# Mutational analysis of a minibinder against a bacterial transcriptional repressor

The target is a bacterial DNA-binding transcriptional repressor, or possibly one domain of it.

Target sequence: MSSKGVVSWFNDIRGFGFIVDEAGRDIYVHYSEVIRDGFKTLSEGEKVVFEILDEDTAPKAASVRIITY

Starting binder sequence: GQQNENEKASSAARRARLRRKIRRLAMKIADEGADYDEAEREIDRLYREVKRSGDERLLGLVELLREINRELKKQQ

This is the structural model for those sequences.
């Protein structure tokens, strides 16, 4: 089941950041999970859709796509 | 009652404060010039604070920060 959220922050150099989902959860995101043409980065405030993985001690985002208007 | 409403509000405020601490520490660890040894100590203090709160999701986030900090230290 896919989730929606907003990018809270993302560090381009380190290639990771966090998304806040609709339930207010902090979801880790690594650049390797970002699906887009070209540059794999995110910006604060971008709206995204993704899958949540709860395999470890914290939820992580997978298959992250930017919601474009 | 009112006492239950005040306790819920206080618990929510504590959770929000802990979330802000986790976010600030994560950004600090990602920043250039981070002191990873000091960050490890900050992570340990935050872990104890979060553990007292009983919030398993936040506790998992603190452990994730520990993994990130150690990985970044190795890349230094």
């Amino acid at each position: 089941m896919s989730s929606k959220g907003v990018v809270s922050w993302f560090n381009d150099i380190r290639g990771f950041g966090f998304i806040v989902d609709e339930a207010g959860r902090d979801i880790y995101v690594h650049y390797s999970e970002v699906i887009r043409d070209g540059f794999k980065t995110l910006s604060e405030g971008e709206k995204v859709v993704f899958e949540i993985l709860d395999e470890d001690t914290a939820p992580k985002a997978a298959s992250v796509r930017i919601i474009t208007y | 009652g009112q006492q239950n409403e005040n306790e819920k509000a206080s618990s929510a405020a504590r959770r929000a404060r802990l979330r802000r601490k986790i976010r600030r520490l994560a950004m600090k660890i990602a920043d250039e010039g981070a002191d990873y040894d000091e960050a490890e100590r900050e992570i340990d203090r935050l872990y104890r604070e979060v553990k007292r709160s009983g919030d398993e999701r936040l506790l998992g986030l603190v452990e994730l920060l520990r993994e990130i900090n150690r990985e970044l230290k190795k890349q230094q």

All structures and changes in binding described here are computed predictions, not measurements.

## Helix 3 and the Ala30 site of the binder

Step 1. For the binder mutations Arg57Lys and Leu72His, the predicted effect on binding is strongly unfavorable. Arg57 lies against target Arg25 despite their like charges, whereas Lys57 finds no lasting partner. His72 retains the leucine's contact with target Arg14 and adds Phe16. These changes do not readily explain so large a loss. The starting design remains the reference, the best design so far and the basis of each new step.

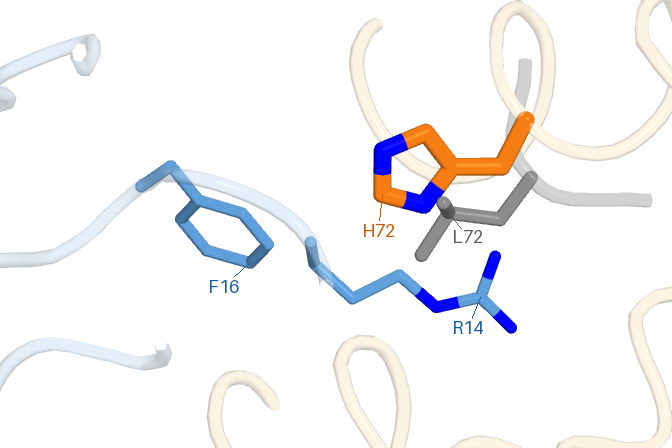
Binder Leu72His beside target Arg14 and Phe16, with the old side chain in gray, the new one in orange and target residues in blue. Each close-up shows one of several predicted models, with close polar atoms joined by dashes; only those that persist from model to model count as bonds in the text.

Step 2. Taken together, Arg57Met and Leu61Asp are predicted to disfavor binding strongly. The binder can no longer be placed reliably on the target. Leu61 rests against target Asp26, so an aspartate here plausibly brings two negative charges together, although Met57 may contribute to the loss.

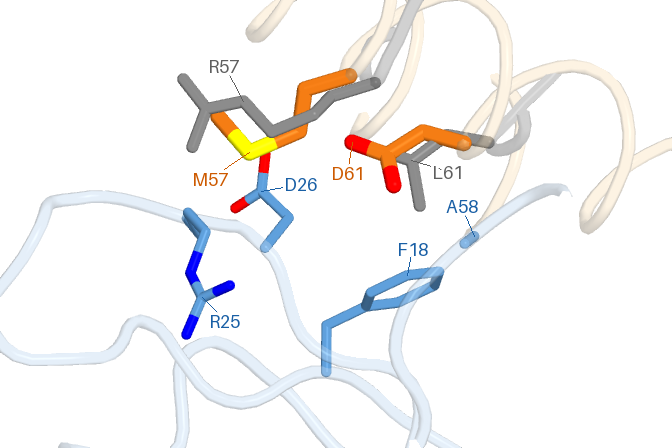
Binder Leu61Asp and Arg57Met with target Phe18, Arg25, Asp26 and Ala58.

Step 3. Consider Ala30Val with Gly60Gln. Relative to the reference, predicted affinity is greatly lowered, and the binding mode becomes uncertain. Ala30 nestles among target Trp9, Asn11 and Phe16 and makes a backbone hydrogen bond to Arg14, while Gly60 grazes target Thr57 and Ala58. Either site may lack room for a larger residue.

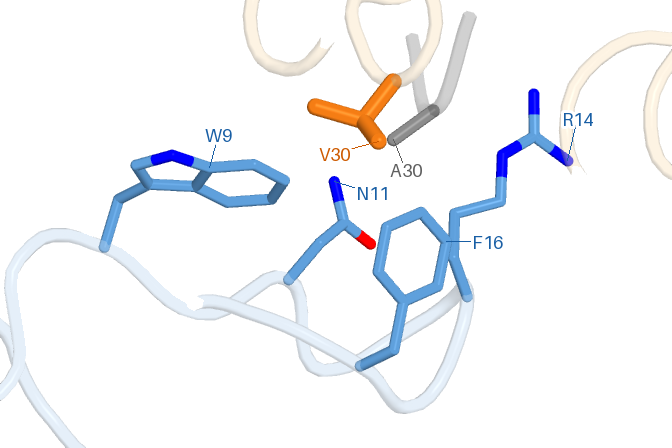
Binder Ala30Val with target Trp9, Asn11, Arg14 and Phe16.

Step 4. In the presence of Arg57Ile and Leu61Met, modelled binding is diminished. Met61 stays against target Asp26 and also reaches Phe18, but Ile57 leaves target Arg25 and only brushes Glu55, Thr57 and Pro59. Removing the close pair of positive charges thus brings no net benefit in this combination.

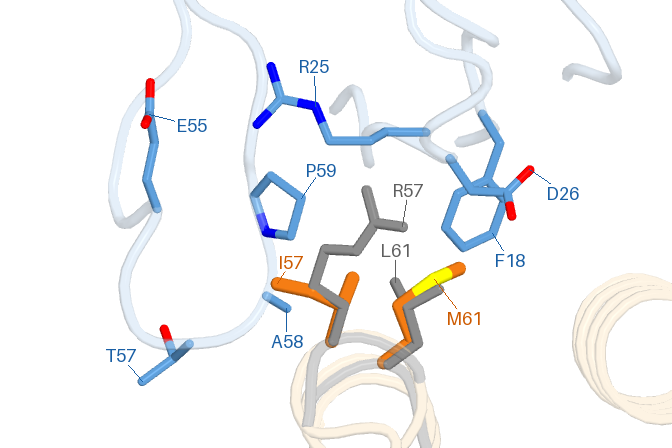
Binder Leu61Met and Arg57Ile with target Phe18, Arg25, Asp26, Glu55, Thr57 and Pro59.

Step 5. For Ala30Leu alone, the computed verdict is strongly unfavorable. No dependable bound arrangement emerges. This mutation isolates position 30, and suggests that helix 1 passes too close to target Trp9, Asn11 and Phe16 to admit a leucine.

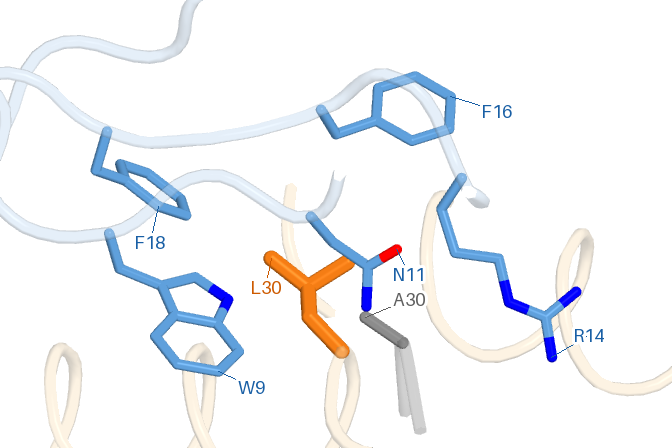
Binder Ala30Leu with target Trp9, Asn11, Arg14, Phe16 and Phe18.

Step 6. As a pair, Ala30Ser and Leu72Tyr are expected to disfavor binding strongly. Ser30 preserves the backbone hydrogen bond to target Arg14 and now packs against that residue, but loses Phe16, while Tyr72 touches both. A hydroxyl may be poorly suited to the alanine's largely aromatic surroundings, though the bulkier tyrosine could equally be responsible.

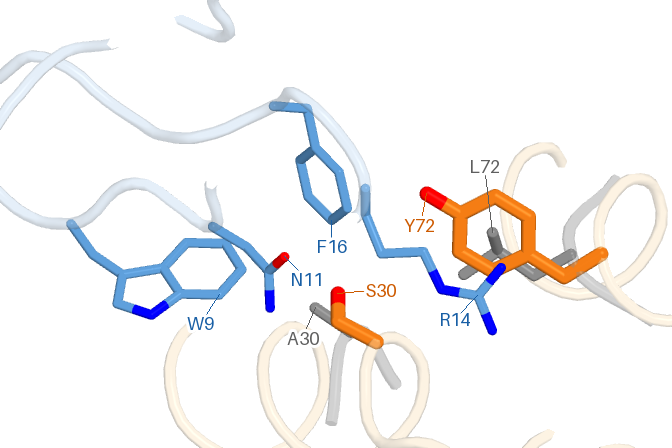
Binder Ala30Ser and Leu72Tyr with target Trp9, Asn11, Arg14 and Phe16.

## The target's aromatic face and Asp26

Step 7. Consider Met27Arg with Leu64Trp. Predicted affinity falls below that of the reference. Arg27 lies on target Trp9, as the methionine does. Trp64 gives up the leucine's contact with target Phe18, reaches Lys60 and hydrogen-bonds to the backbone of Ala58 and Pro59. Meanwhile, binder Arg23 loses target Ser8 and Trp9, so the new bonds may come at the cost of the fit along helix 1.

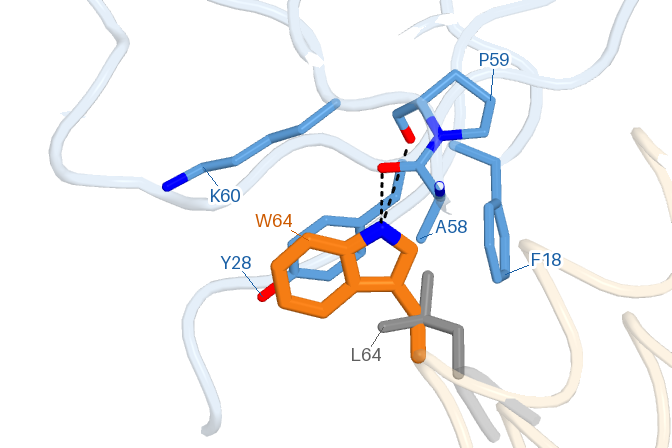
Binder Leu64Trp with target Phe18, Tyr28, Ala58, Pro59 and Lys60.

Step 8. With Arg19Trp and Leu61Gly present, predicted binding is sharply diminished, and the complex is poorly defined. Both original residues engage target Asp26, Arg19 through a salt bridge and Leu61 through packing. Tryptophan cannot supply the charge, and glycine removes a side chain and may also loosen helix 3.

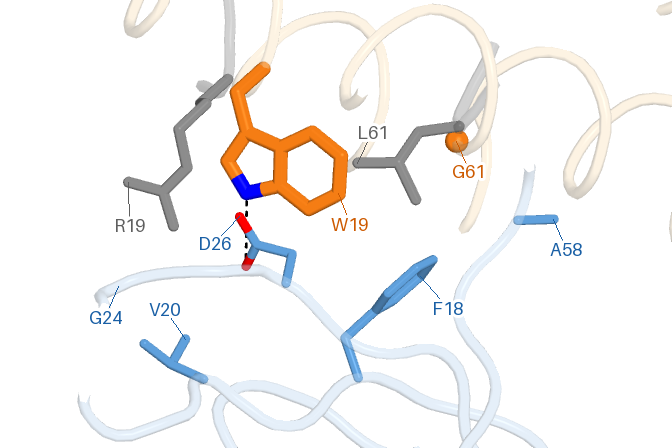
Binder Arg19Trp and Leu61Gly with target Phe18, Val20, Gly24, Asp26 and Ala58.

Step 9. For Arg19Asn, the binding prediction is strongly unfavorable. The short, neutral asparagine scarcely reaches target Asp26. Binder Arg23 takes over the salt bridge but loses its hydrogen bond to target Ser8, and binder Leu61 also parts from Asp26. The length and charge of Arg19 therefore seem to organize several neighboring contacts.

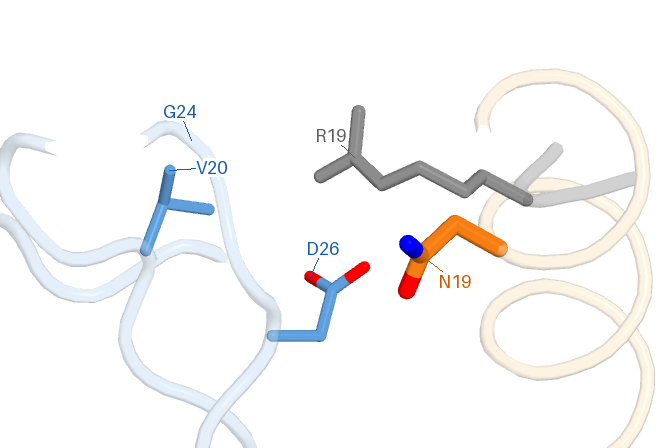
Binder Arg19Asn with target Val20, Gly24 and Asp26.

Step 10. Taken together, Ala26Leu and Ile68Val strongly disfavor modelled binding. Ala26 touches only target Trp9, whereas Leu26 extends to Phe16 and Phe18. Val68 keeps the isoleucine's partners, target Phe16 and Tyr28. Binder Arg23 again loses its bond to target Ser8, which may mean that the leucine displaces helix 1, but the two mutations cannot be separated.

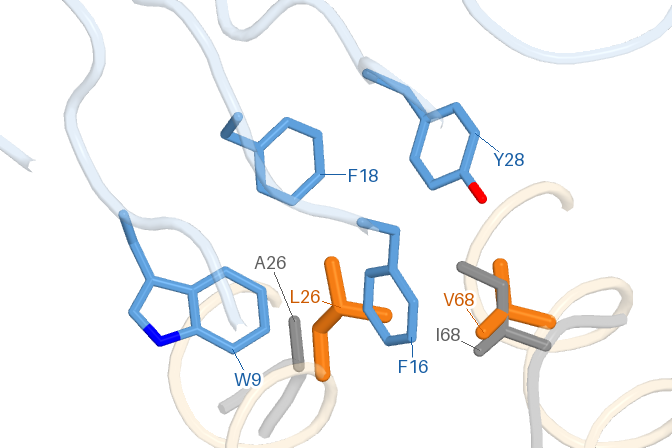
Binder Ala26Leu and Ile68Val with target Trp9, Phe16, Phe18 and Tyr28.

Step 11. Consider Gly1Asn with Arg23Tyr. Relative to the reference, predicted affinity is raised. Tyr23 retains the arginine's hydrogen bond to target Ser8 and its contact with Trp9, adds a hydrogen bond to Asp26, and packs against Ser8, Phe18 and Asp26. A ring tipped with a hydroxyl suits this border between aromatic and polar residues. Position 1 has no persistent target contact before or after, so the tyrosine is the likelier cause, though it is not tested alone. Both mutations enter the new reference.

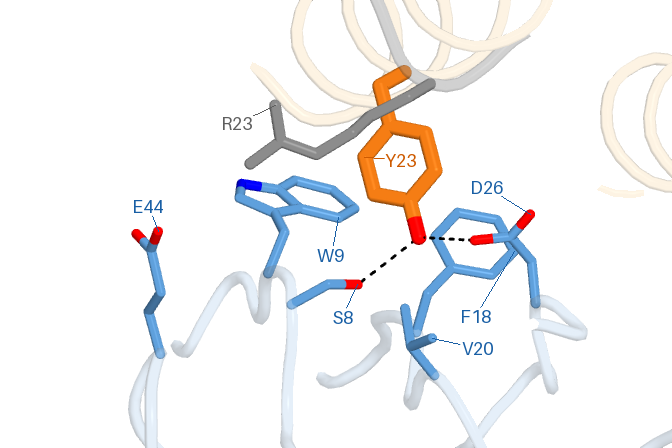
Binder Arg23Tyr with target Ser8, Trp9, Phe18, Val20, Asp26 and Glu44.

## Target Arg14 and the interface periphery

Step 12. In the presence of Ile29Phe, computed binding is greatly diminished. Ile29 only skims target Arg14, whereas Phe29 forms a backbone hydrogen bond to it and leans on target Phe16. In exchange, binder Ala30 loses its own bond to Arg14 and its packing against target Trp9 and Arg14. The ring appears to pry Ala30 from its seat.

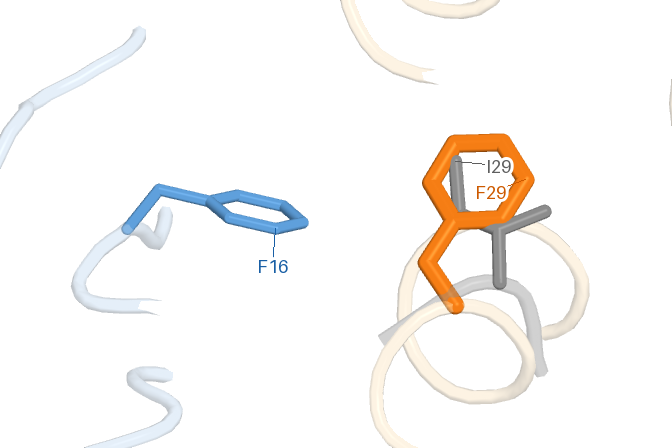
Binder Ile29Phe with target Phe16.

Step 13. For Glu56Arg, the predicted verdict is essentially neutral. Neither side chain maintains contact with the target, which probably explains why the charge reversal is tolerated. The reference keeps Glu56.

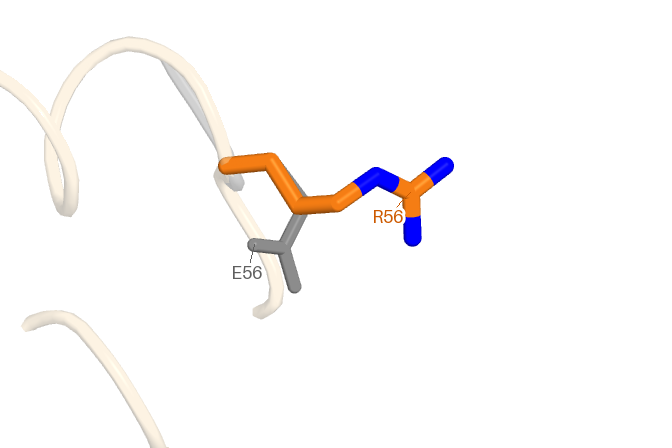
Binder Glu56Arg, with no target residue near enough to be drawn.

Step 14. Taken on its own, Leu72Asp is predicted to disfavor binding. Packing against target Arg14 gives way to a salt bridge, but binder Ala30 and Tyr36 both lose their hydrogen bonds to that arginine. The new charge pair may draw Arg14 away from its other partners without repaying the loss.

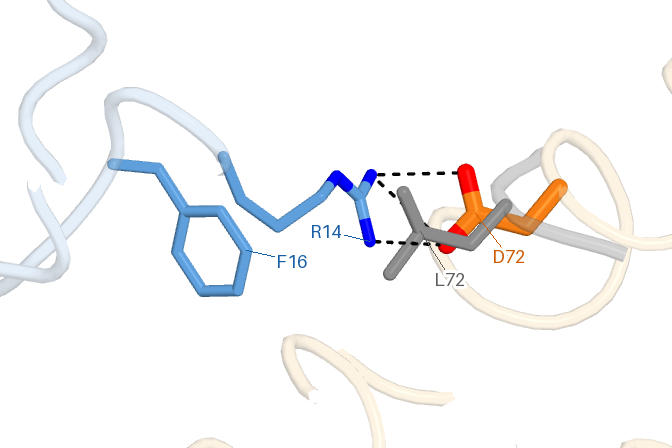
Binder Leu72Asp with target Arg14 and Phe16.

## Binder helices 1 and 3 across the target strands

Step 15. Consider Ser10Ala with Tyr23Lys. Expected affinity is lower than for the reference. Position 10 has no stable target contact in either form. Lys23 keeps only target Trp9, forfeiting Phe18 and the hydrogen bonds to Ser8 and Asp26. This supports the view that the site prefers the tyrosine's ring and hydroxyl to a flexible cation.

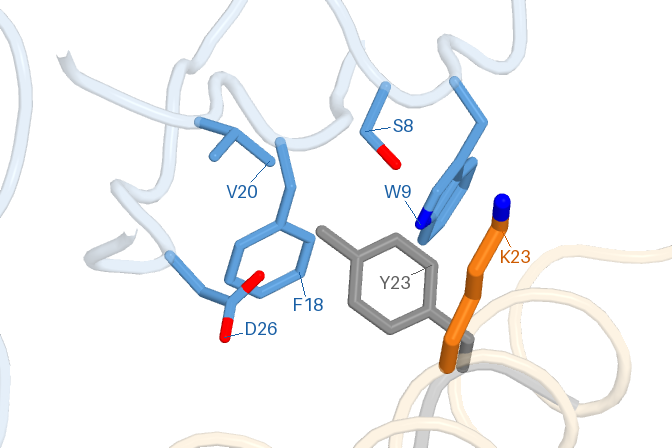
Binder Tyr23Lys with target Ser8, Trp9, Phe18, Val20 and Asp26.

Step 16. With Ala30Gln and Leu64Gln in place, predicted binding is severely diminished, and no reliable placement is found. Glutamine probably crowds position 30, as leucine seems to. At position 64 it also replaces a hydrophobic contact with target Tyr28 and Ala58 by a polar amide, which may add to the loss.

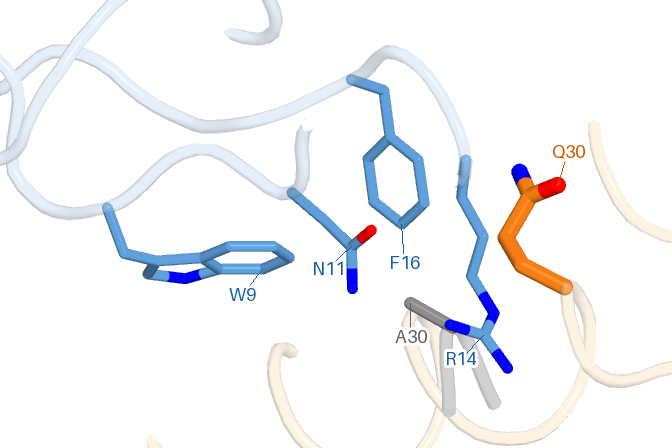
Binder Ala30Gln with target Trp9, Asn11, Arg14 and Phe16.

Step 17. For Ala26Leu with Arg57Asp, the modelled verdict is unfavorable. Leu26 again spreads from target Trp9 onto Phe16 and Phe18, while binder Tyr23 and Ala30 stop packing against target Ser8 and Asn11, respectively. Asp57 hardly meets target Arg25 despite its complementary charge. Crowding at position 26 would fit both steps containing this leucine, although neither isolates it.

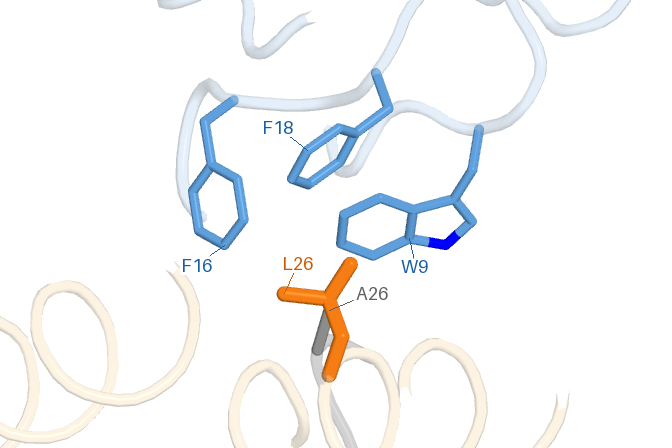
Binder Ala26Leu with target Trp9, Phe16 and Phe18.

Step 18. Taken on its own, Ile68Thr is predicted to favor binding. Thr68 remains against target Phe16 and replaces packing on Tyr28 with a hydrogen bond, consistent with a side chain that offers both a methyl and a hydroxyl. Binder Ala26 gains target Phe16 and Phe18, and binder Leu61 gains Phe18, suggesting that the helices settle more closely. These gains apparently outweigh the lost hydrogen bond between binder Tyr36 and target Arg14. Thr68 is carried into the reference.

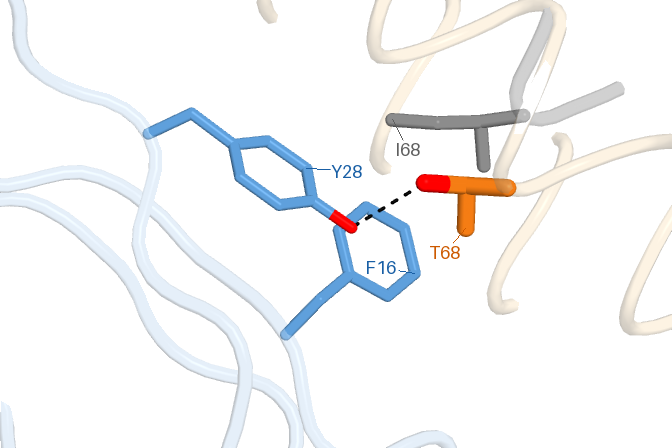
Binder Ile68Thr with target Phe16 and Tyr28.

Step 19. Consider Tyr23Ala with Ala30Thr. Relative to the reference, computed affinity is greatly lowered, and the binder has no well-defined position. Alanine removes the ring and hydroxyl that engage target Ser8, Trp9, Phe18 and Asp26, while threonine brings a branched side chain into the close-fitting site at position 30. Either could account for the loss, and neither is retained.

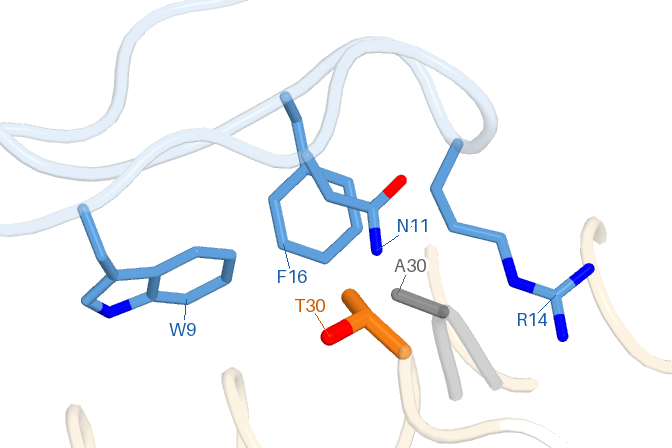
Binder Ala30Thr with target Trp9, Asn11, Arg14 and Phe16.

## The interface as a whole

The best design is that of step 18, which carries Gly1Asn, Arg23Tyr and Ile68Thr. It is predicted to bind far better than the starting design, and its interface is modelled with confidence.

Final binder sequence: NQQNENEKASSAARRARLRRKIYRLAMKIADEGADYDEAEREIDRLYREVKRSGDERLLGLVELLRETNRELKKQQ

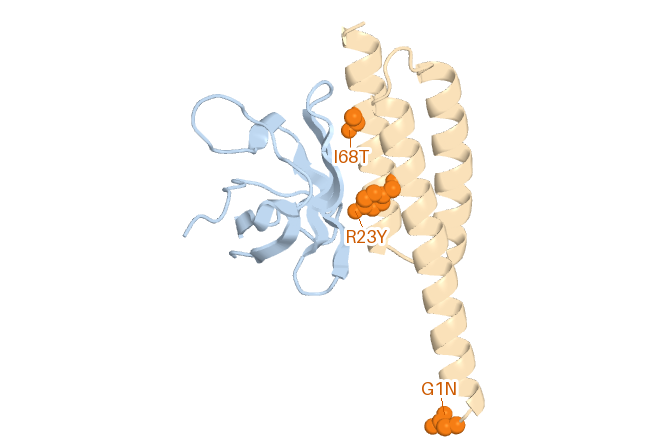
The final complex, with the target in pale blue, the binder in pale orange and side chains that differ from the start as orange spheres.

The predictions favor a binder that lies closely over target Trp9, Phe16, Phe18 and Tyr28 and satisfies the polar groups around them. On helix 1, they favor a long, positive arginine at position 19 for target Asp26, and a tyrosine at 23 that combines aromatic packing with hydrogen bonds to target Ser8 and Asp26. Alanine is preferred at 30 and, less certainly, at 26, with Met27 alongside on target Trp9.

On helix 3, the favored design has leucines at 61 and 64 over the patch formed by target Phe18, Tyr28 and Ala58 to Lys60. A small, hydroxyl-bearing threonine at 68 bonds to target Tyr28, and a leucine at 72 rests on target Arg14. Binder Arg57 persists beside target Arg25, but its replacements are tested only in pairs, so its value remains unclear.

The predictions argue against added bulk at binder positions 29 and 30, against giving up Arg19 or Tyr23, and against aspartate at 72 and probably 61. They also caution that a new salt bridge or extra packing can be a net loss when it disturbs the existing contacts of helix 1.